Researcher: The target is the copper chaperone CopZ from Bacteroidota.

Target sequence: MIEVFKTNVENSKQAAALLYLLQDQLPSAEINFDLEDCDNILRVKGNYFCPSNIIQTLADYGFECSVLVQ

Starting binder: SEEEELERILEEMARILREKMAMLERMREEMVREEGVYAYPEGGELIVENDNPYLVYLYRYLMKSYTYLKDQLYKVLKPLRKLRHRLEQQQ

Predicted starting complex, target first:
């Protein structure tokens, strides 16, 4: 399973903190930010996960996150 | 122009990927509906159940193939989004 999200995460320090939290929630997932992408992309690849949980995690810390429409 | 040609090529590649993904999704839905494959999440994994173990294997293979194609679609669409954002900044 893979999902791609657009975010408003602005810098690598914010991304690193969020990656720590998300990796704790999804220990076996491959999770990365691409902040050079103009949509500040969050990419999650794993066995199974709920996209809404990822969206809520970012929202809890004040970040916008939505599934990138492709 | 070269950019317009690149855009057309990437859009065609995306169209092909979307068509393949749609086909895989129809096959997966048919396995659920017609063959009684049952899939549900548990402990961060997707559990797939059916009396025929070949159908379990095939369902998992379809899911892996879909995941691969979706990742490829992202890689094809990334340069398109970059080009479009650059053109918006020129306005």
């Amino acid at each position: 399973m893979i999902e791609v999200f657009k975010t408003n995460v602005e810098n690598s320090k914010q991304a690193a903190a969020l990656l720590y939290l998300l990796q704790d929630q999804l220990p076996s997932a491959e999770i990365n930010f691409d902040l050079e992408d103009c949509d500040n992309i969050l990419r999650v690849k794993g066995n199974y996960f709920c996209p809404s949980n990822i969206i809520q995690t970012l929202a809890d810390y004040g970040f916008e996150c939505s599934v990138l429409v492709q | 122009s070269e950019e317009e040609e690149l855009e057309r090529i990437l859009e065609e590649m995306a169209r092909i990927l979307r068509e393949k993904m749609a086909m895989l999704e129809r096959m997966r839905e048919e396995m659920v509906r017609e063959e009684g494959v049952y899939a549900y999440p548990e402990g961060g994994e997707l559990i797939v159940e059916n009396d025929n173990p070949y159908l379990v294997y095939l369902y998992r293979y379809l899911m892996k193939s879909y995941t691969y194609l979706k990742d490829q679609l992202y890689k094809v669409l990334k340069p398109l989004r970059k080009l479009r954002h650059r053109l918006e900044q020129q306005q």

Modeller: All structures and changes in binding discussed here are computed predictions, not laboratory measurements.

Researcher: The first trial is L77F, in the binder's second helix, where leucine rests against target Q70. What happens?

Modeller: It ranks far lower, and the complex cannot be predicted with confidence. The aromatic ring may be too bulky here. Leucine stays.

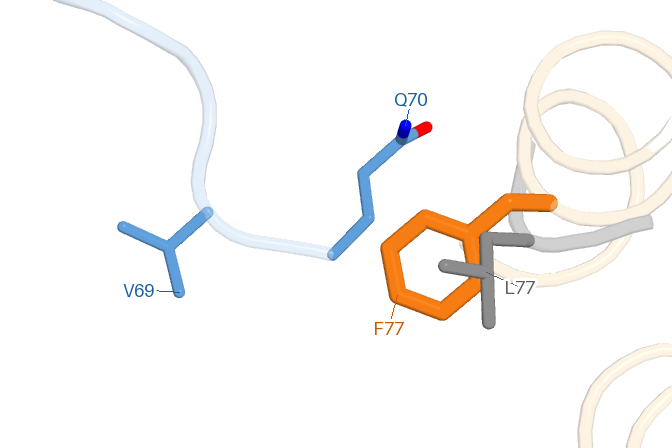
L77F near target V69 and Q70, with the old side chain gray, the new one orange and target residues blue. Throughout, dashed lines are the polar contacts of just the one model drawn; the text goes by what most predictions agree on, which may be fewer bonds.

Researcher: And L77N, replacing that same leucine beside target Q70?

Modeller: This is predicted to improve binding and becomes the best design so far. Asparagine only grazes Q70, while binder L73 now meets it and binder H85 leaves target C38. A small polar residue may give Q70 room to settle against L73.

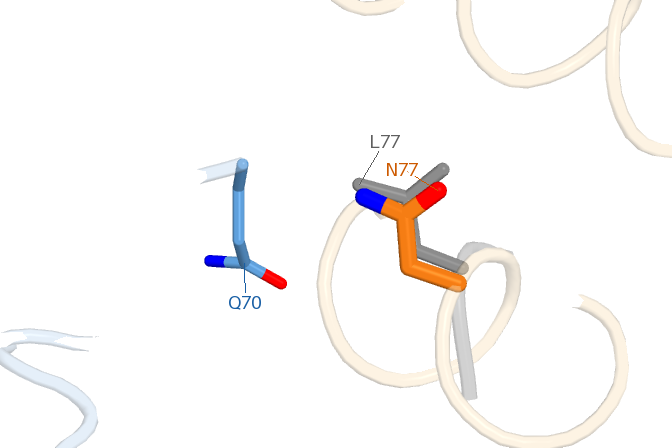
L77N with target Q70.

Researcher: What about Y74F, on the same helix? Tyrosine contacts target V4, I41, R43 and L68, and hydrogen-bonds to D34, D37 and, through the backbone, Q70.

Modeller: The ranking hardly moves, so tyrosine stays. Phenylalanine gives up R43 and both aspartate bonds but keeps the hydrophobic contacts and backbone bond. It also leans on Q70, and binder H85 regains target C38. The ring seems to matter more than its hydroxyl.

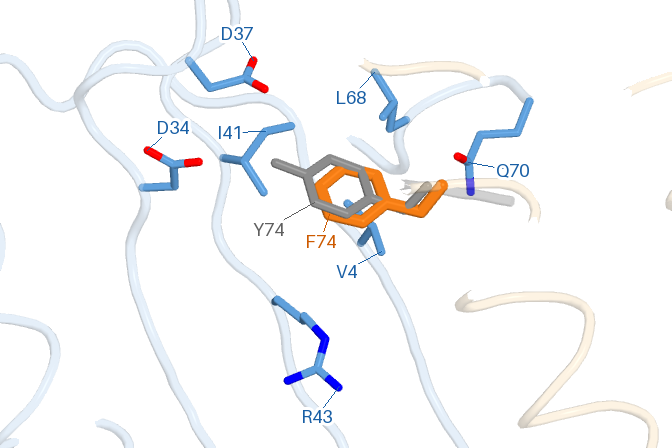
Y74F with target V4, D34, D37, I41, R43, L68 and Q70.

Researcher: Binder E45, in the second strand, lies against target N47. How does E45D fare?

Modeller: No real change is expected, and it is not kept. Aspartate hydrogen-bonds to N47, and binder H85 again reaches target C38. Either acid appears adequate.

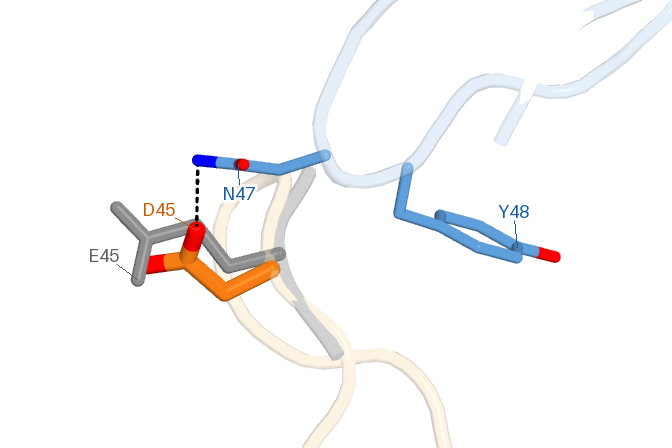
E45D with target N47 and Y48.

Researcher: In the second helix, binder R81 forms salt bridges with target D37 and D39 and touches L68. What does R81I do?

Modeller: It is predicted to impair binding severely, leaving no reliable arrangement of the two chains. Isoleucine cannot pair with acids, which probably costs an anchor. Arginine remains.

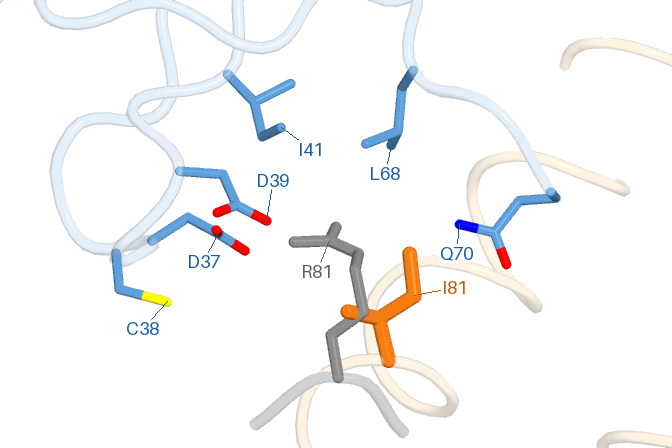
R81I with target D37, C38, D39, I41, L68 and Q70.

Researcher: Take K70Y, also in that helix. The binder's lysine lies along target I2, hydrogen-bonds to its backbone and forms a salt bridge with E3.

Modeller: That ranks lower and is dropped. Tyrosine touches target I2, E3, V4 and Q70 and hydrogen-bonds to E3. The broader contact apparently cannot replace the charge pair and the bond to I2.

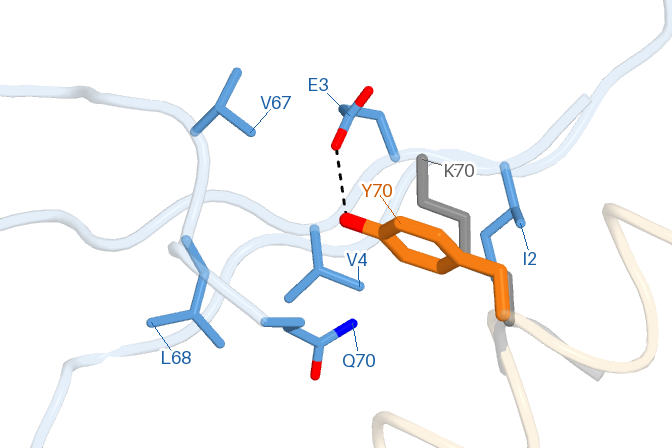
K70Y with target I2, E3, V4 and Q70.

Researcher: Binder G44 sits in a loop and just brushes target Y48. What comes of G44E?

Modeller: It is predicted to strengthen binding greatly, so the best design so far is now L77N+G44E. Glutamate lies against target L26 and S28, hydrogen-bonding to S28 and to the backbone at S28 and A29. Its own backbone bonds with that of Y48, and binder L46 gains a backbone bond to target N47. The swap likely fastens a loosely held edge of the interface.

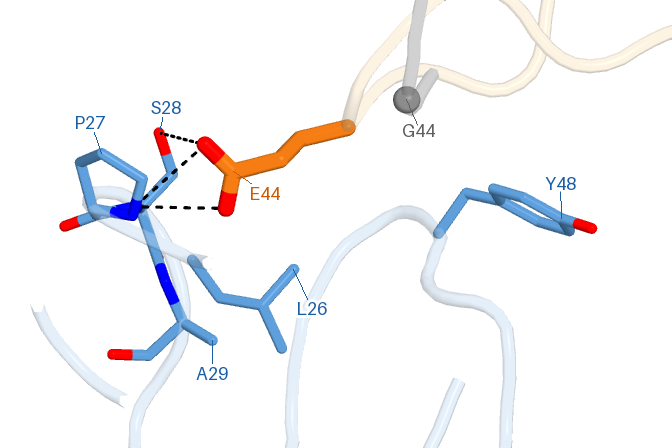
G44E with target L26, P27, S28, A29 and Y48.

Researcher: And L73F, where the binder's helical leucine touches target Q70?

Modeller: It is expected to hurt and is set aside. Phenylalanine still meets Q70, and binder N77 gains a hydrogen bond to it. However, binder Y74 loses target R43 and its backbone bond to Q70, and binder L46 loses its bond to target N47. The larger ring may nudge the partners out of alignment.

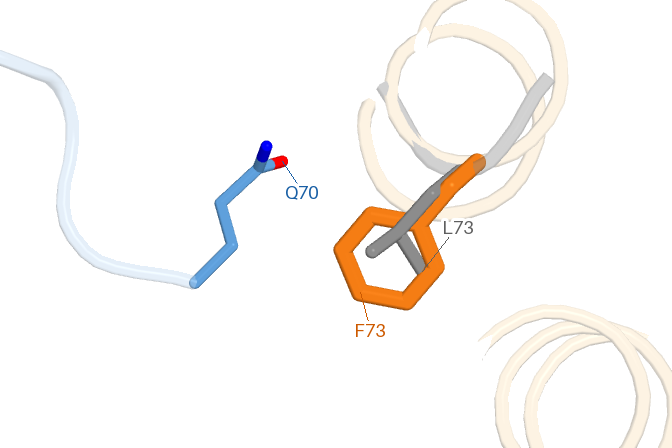
L73F with target Q70.

Researcher: What does Y74F do with E44 in place? Tyrosine here touches target V4, I41, R43 and L68, with a hydrogen bond to D37 and a backbone bond to Q70.

Modeller: This time it ranks higher and joins the best design so far. Phenylalanine contacts V4, I41, L68 and Q70 and retains the backbone bond, while binder K78 loses contact with target D37. Tyrosine already lacked its D34 bond in this design, so the hydroxyl may have been worth less beside this hydrophobic patch. A swap's effect can depend on the rest of the binder.

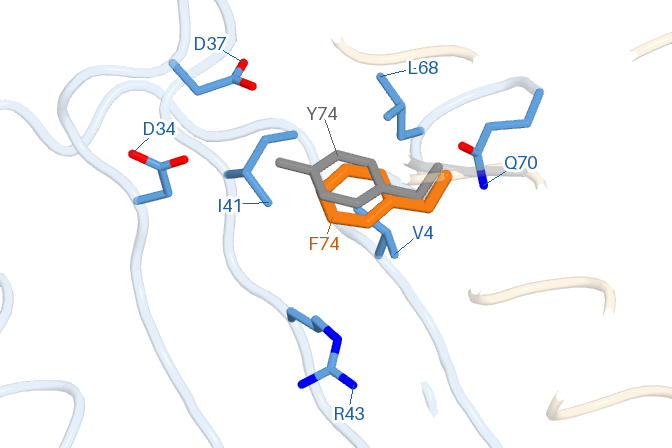
Y74F with target V4, D34, D37, I41, R43, L68 and Q70.

Researcher: How about G36L, at a binder loop glycine with no lasting target contact?

Modeller: Predicted binding is essentially unchanged. Leucine finds no stable partner on the target either, which probably explains it. Glycine stays.

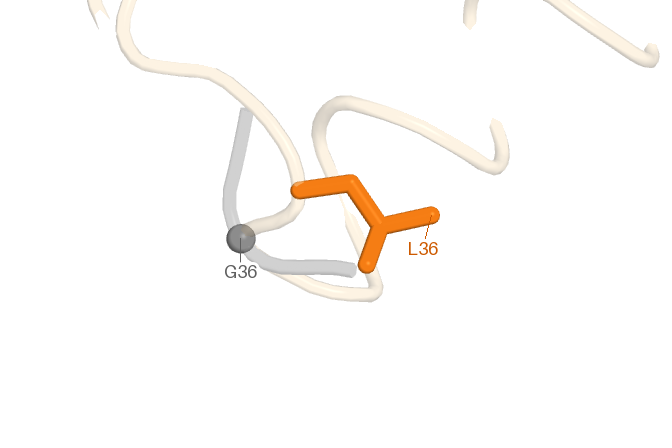
G36L, with no target residue close enough to draw.

Researcher: Binder K78, in the second helix, makes a salt bridge with target D34. What about K78L?

Modeller: The design ranks much lower, so lysine is retained. Leucine only skims target D37, and the salt bridge is gone. This acidic loop and strand seem to need a positive partner.

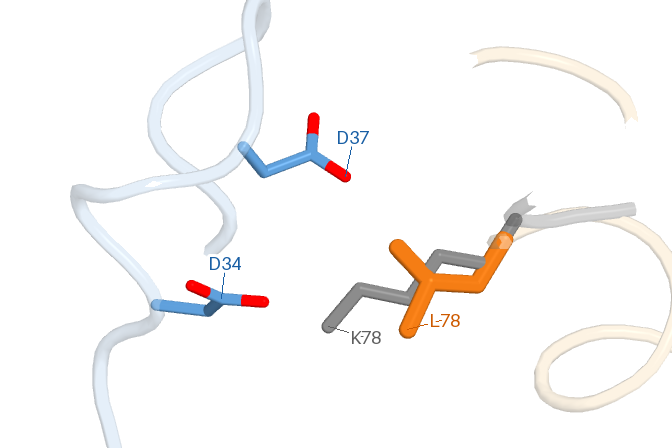
K78L with target D34 and D37.

Researcher: On that helix, binder D71 touches target I2 and pairs with R43. Does D71E change anything?

Modeller: It ranks about level and is not adopted. Glutamate keeps both partners and adds a salt bridge to target K45, but binder F74 loses its backbone bond to target Q70. Gain and loss may cancel.

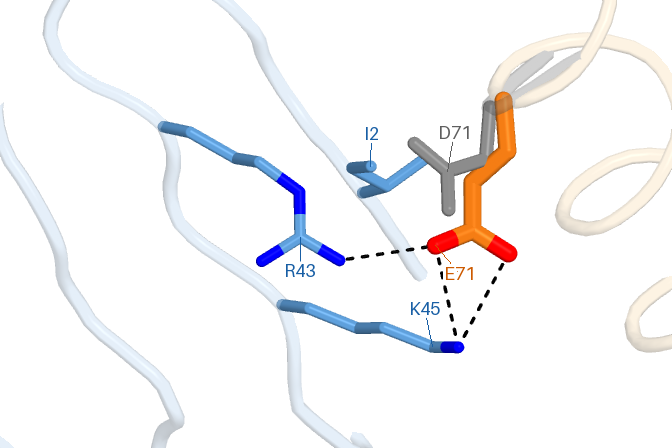
D71E with target I2, R43 and K45.

Researcher: And L73F now that the binder carries F74? The leucine still sits against target Q70.

Modeller: It is expected to hurt badly, and leucine stays. The ring reaches Q70, but binder F74 loses its backbone bond there, binder K70 its bond to target I2, and binder E45 its close fit against target N47. As before, the bulk seems to disturb contacts elsewhere.

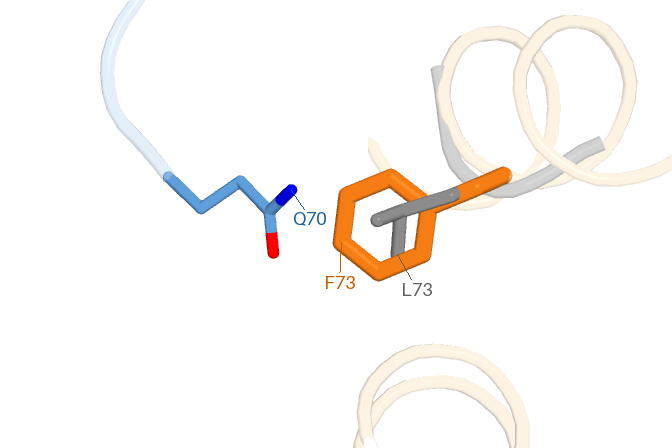
L73F with target Q70.

Researcher: What of R81K? The binder's arginine bridges target D37 and D39 and rests on L68.

Modeller: Binding is predicted to weaken sharply, so it is discarded. Lysine keeps both salt bridges but touches C38 instead of L68. Binder F74 loses target L68 and its backbone bond to Q70, and binder E45 sits less closely against target N47. Charge alone looks insufficient, and arginine's reach and flat tip may help seat the helix.

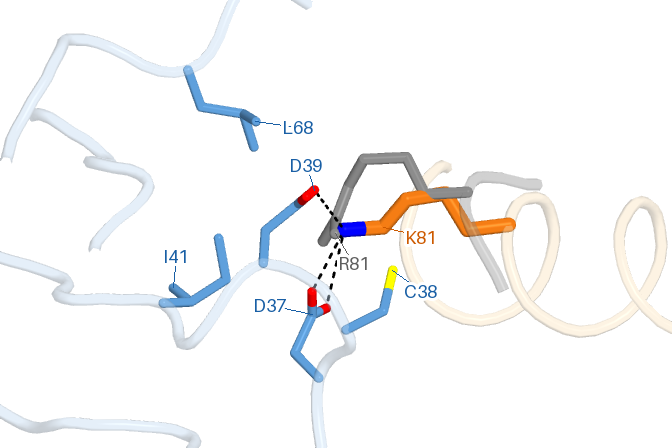
R81K with target D37, C38, D39, I41 and L68.

Researcher: Consider E44D in the binder's loop. Glutamate touches target L26, P27 and S28, bonds to the side chain and backbone of S28, and pairs backbones with Y48.

Modeller: That ranks far lower, and glutamate stays. Aspartate retains only a hydrogen bond to S28 and the backbone pairing with Y48. One carbon shorter, it presumably cannot lie along the target's loop.

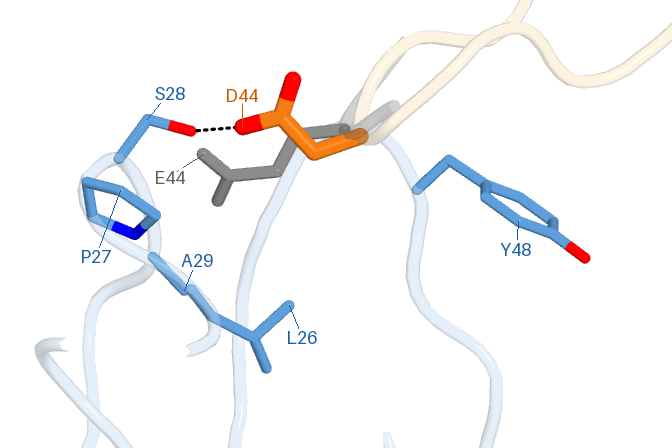
E44D with target L26, P27, S28, A29 and Y48.

Researcher: Next door, binder E45 touches and hydrogen-bonds to target N47. How does E45F do?

Modeller: It is expected to make little difference and is not carried forward. Phenylalanine rests on N47 without the hydrogen bond. Together with E45D, this suggests a tolerant position.

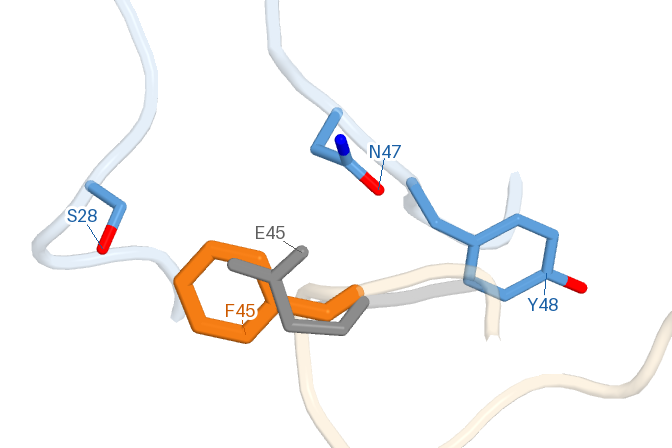
E45F with target S28, N47 and Y48.

Researcher: Binder P41, in the first strand, sits against target Y48. What follows from P41W?

Modeller: It is predicted to impair binding heavily, so proline remains. Tryptophan touches target N47 and Y48, but binder E44 loses its snug contact with target L26 and S28 and its bond to the S28 backbone. The large ring, or the loss of proline's rigidity, may displace the binder's loop.

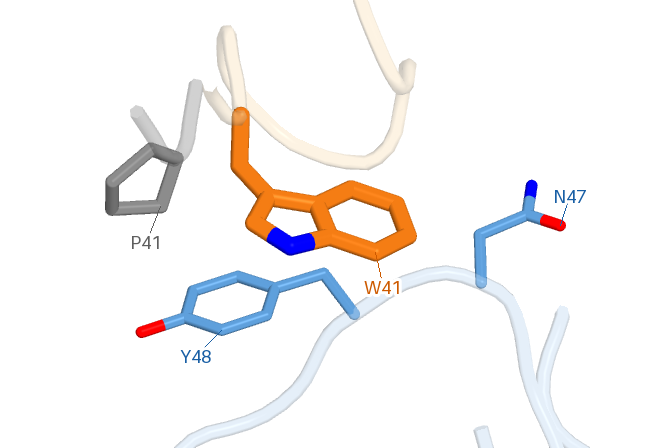
P41W with target N47 and Y48.

Researcher: And G43L, at a binder loop glycine that lightly touches target Y48?

Modeller: This ranks far lower and is left out. Leucine makes no consistent target contact, and binder E44 suffers the same losses as with P41W. Glycine probably permits a turn that positions E44.

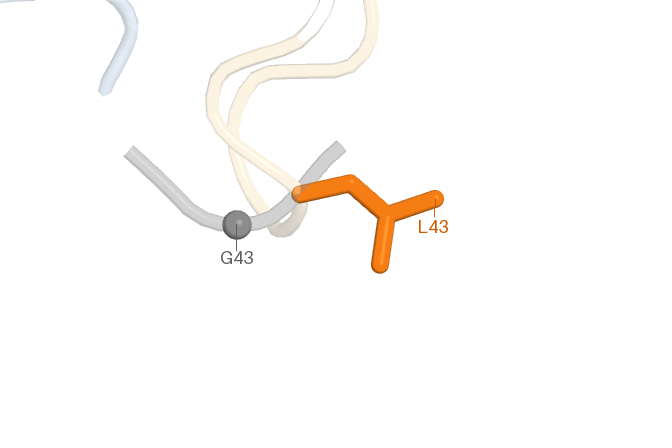
G43L, with no target residue near enough to draw.

Researcher: What about R81S, replacing the binder arginine that meets target D37, D39 and L68?

Modeller: It is expected to hurt greatly, and no trustworthy complex emerges. Serine is short and uncharged, so it likely supplies neither the salt bridges nor the L68 contact. Arginine stays.

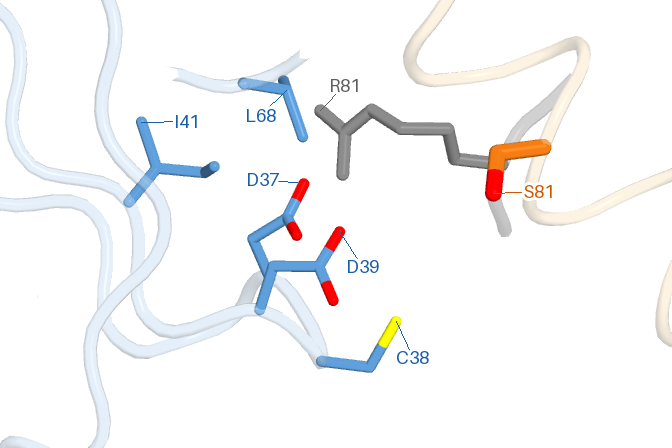
R81S with target D37, C38, D39, I41 and L68.

Researcher: Which design is best overall?

Modeller: G44E+Y74F+L77N, which ranks far higher than the start and has a confidently predicted interface.

Final binder: SEEEELERILEEMARILREKMAMLERMREEMVREEGVYAYPEGEELIVENDNPYLVYLYRYLMKSYTYLKDQLFKVNKPLRKLRHRLEQQQ

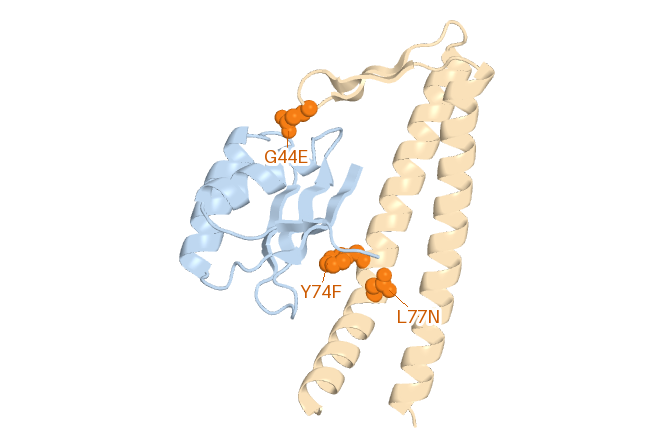
The final complex, with the target pale blue, the binder pale orange and the changed side chains as orange spheres.

Researcher: So what does this target want from a binder?

Modeller: The predictions favor two gripping regions. On the binder's second helix, they favor phenylalanine at 74 against target V4, I41 and L68, with charged partners around it. These are arginine at 81 for target D37 and D39, lysine at 78 for D34, lysine at 70 for E3 and the I2 backbone, and either acid at 71 for R43. Binder T67 holds target M1 and I2, though it was never varied. Near target Q70, they favor leucine at binder 73 and asparagine at 77.

In the binder's loop, they favor glutamate at 44 reaching target L26 to S28, apparently supported by binder G43 and P41, with P41 and L46 against target Y48. Binder positions 36 and 45 tolerate the swaps tried.

The predictions argue against aromatic bulk at binder 41, 73 or 77, leucine at 43, shortening E44, removing the charge at 70 or 78, and replacing R81, even with lysine.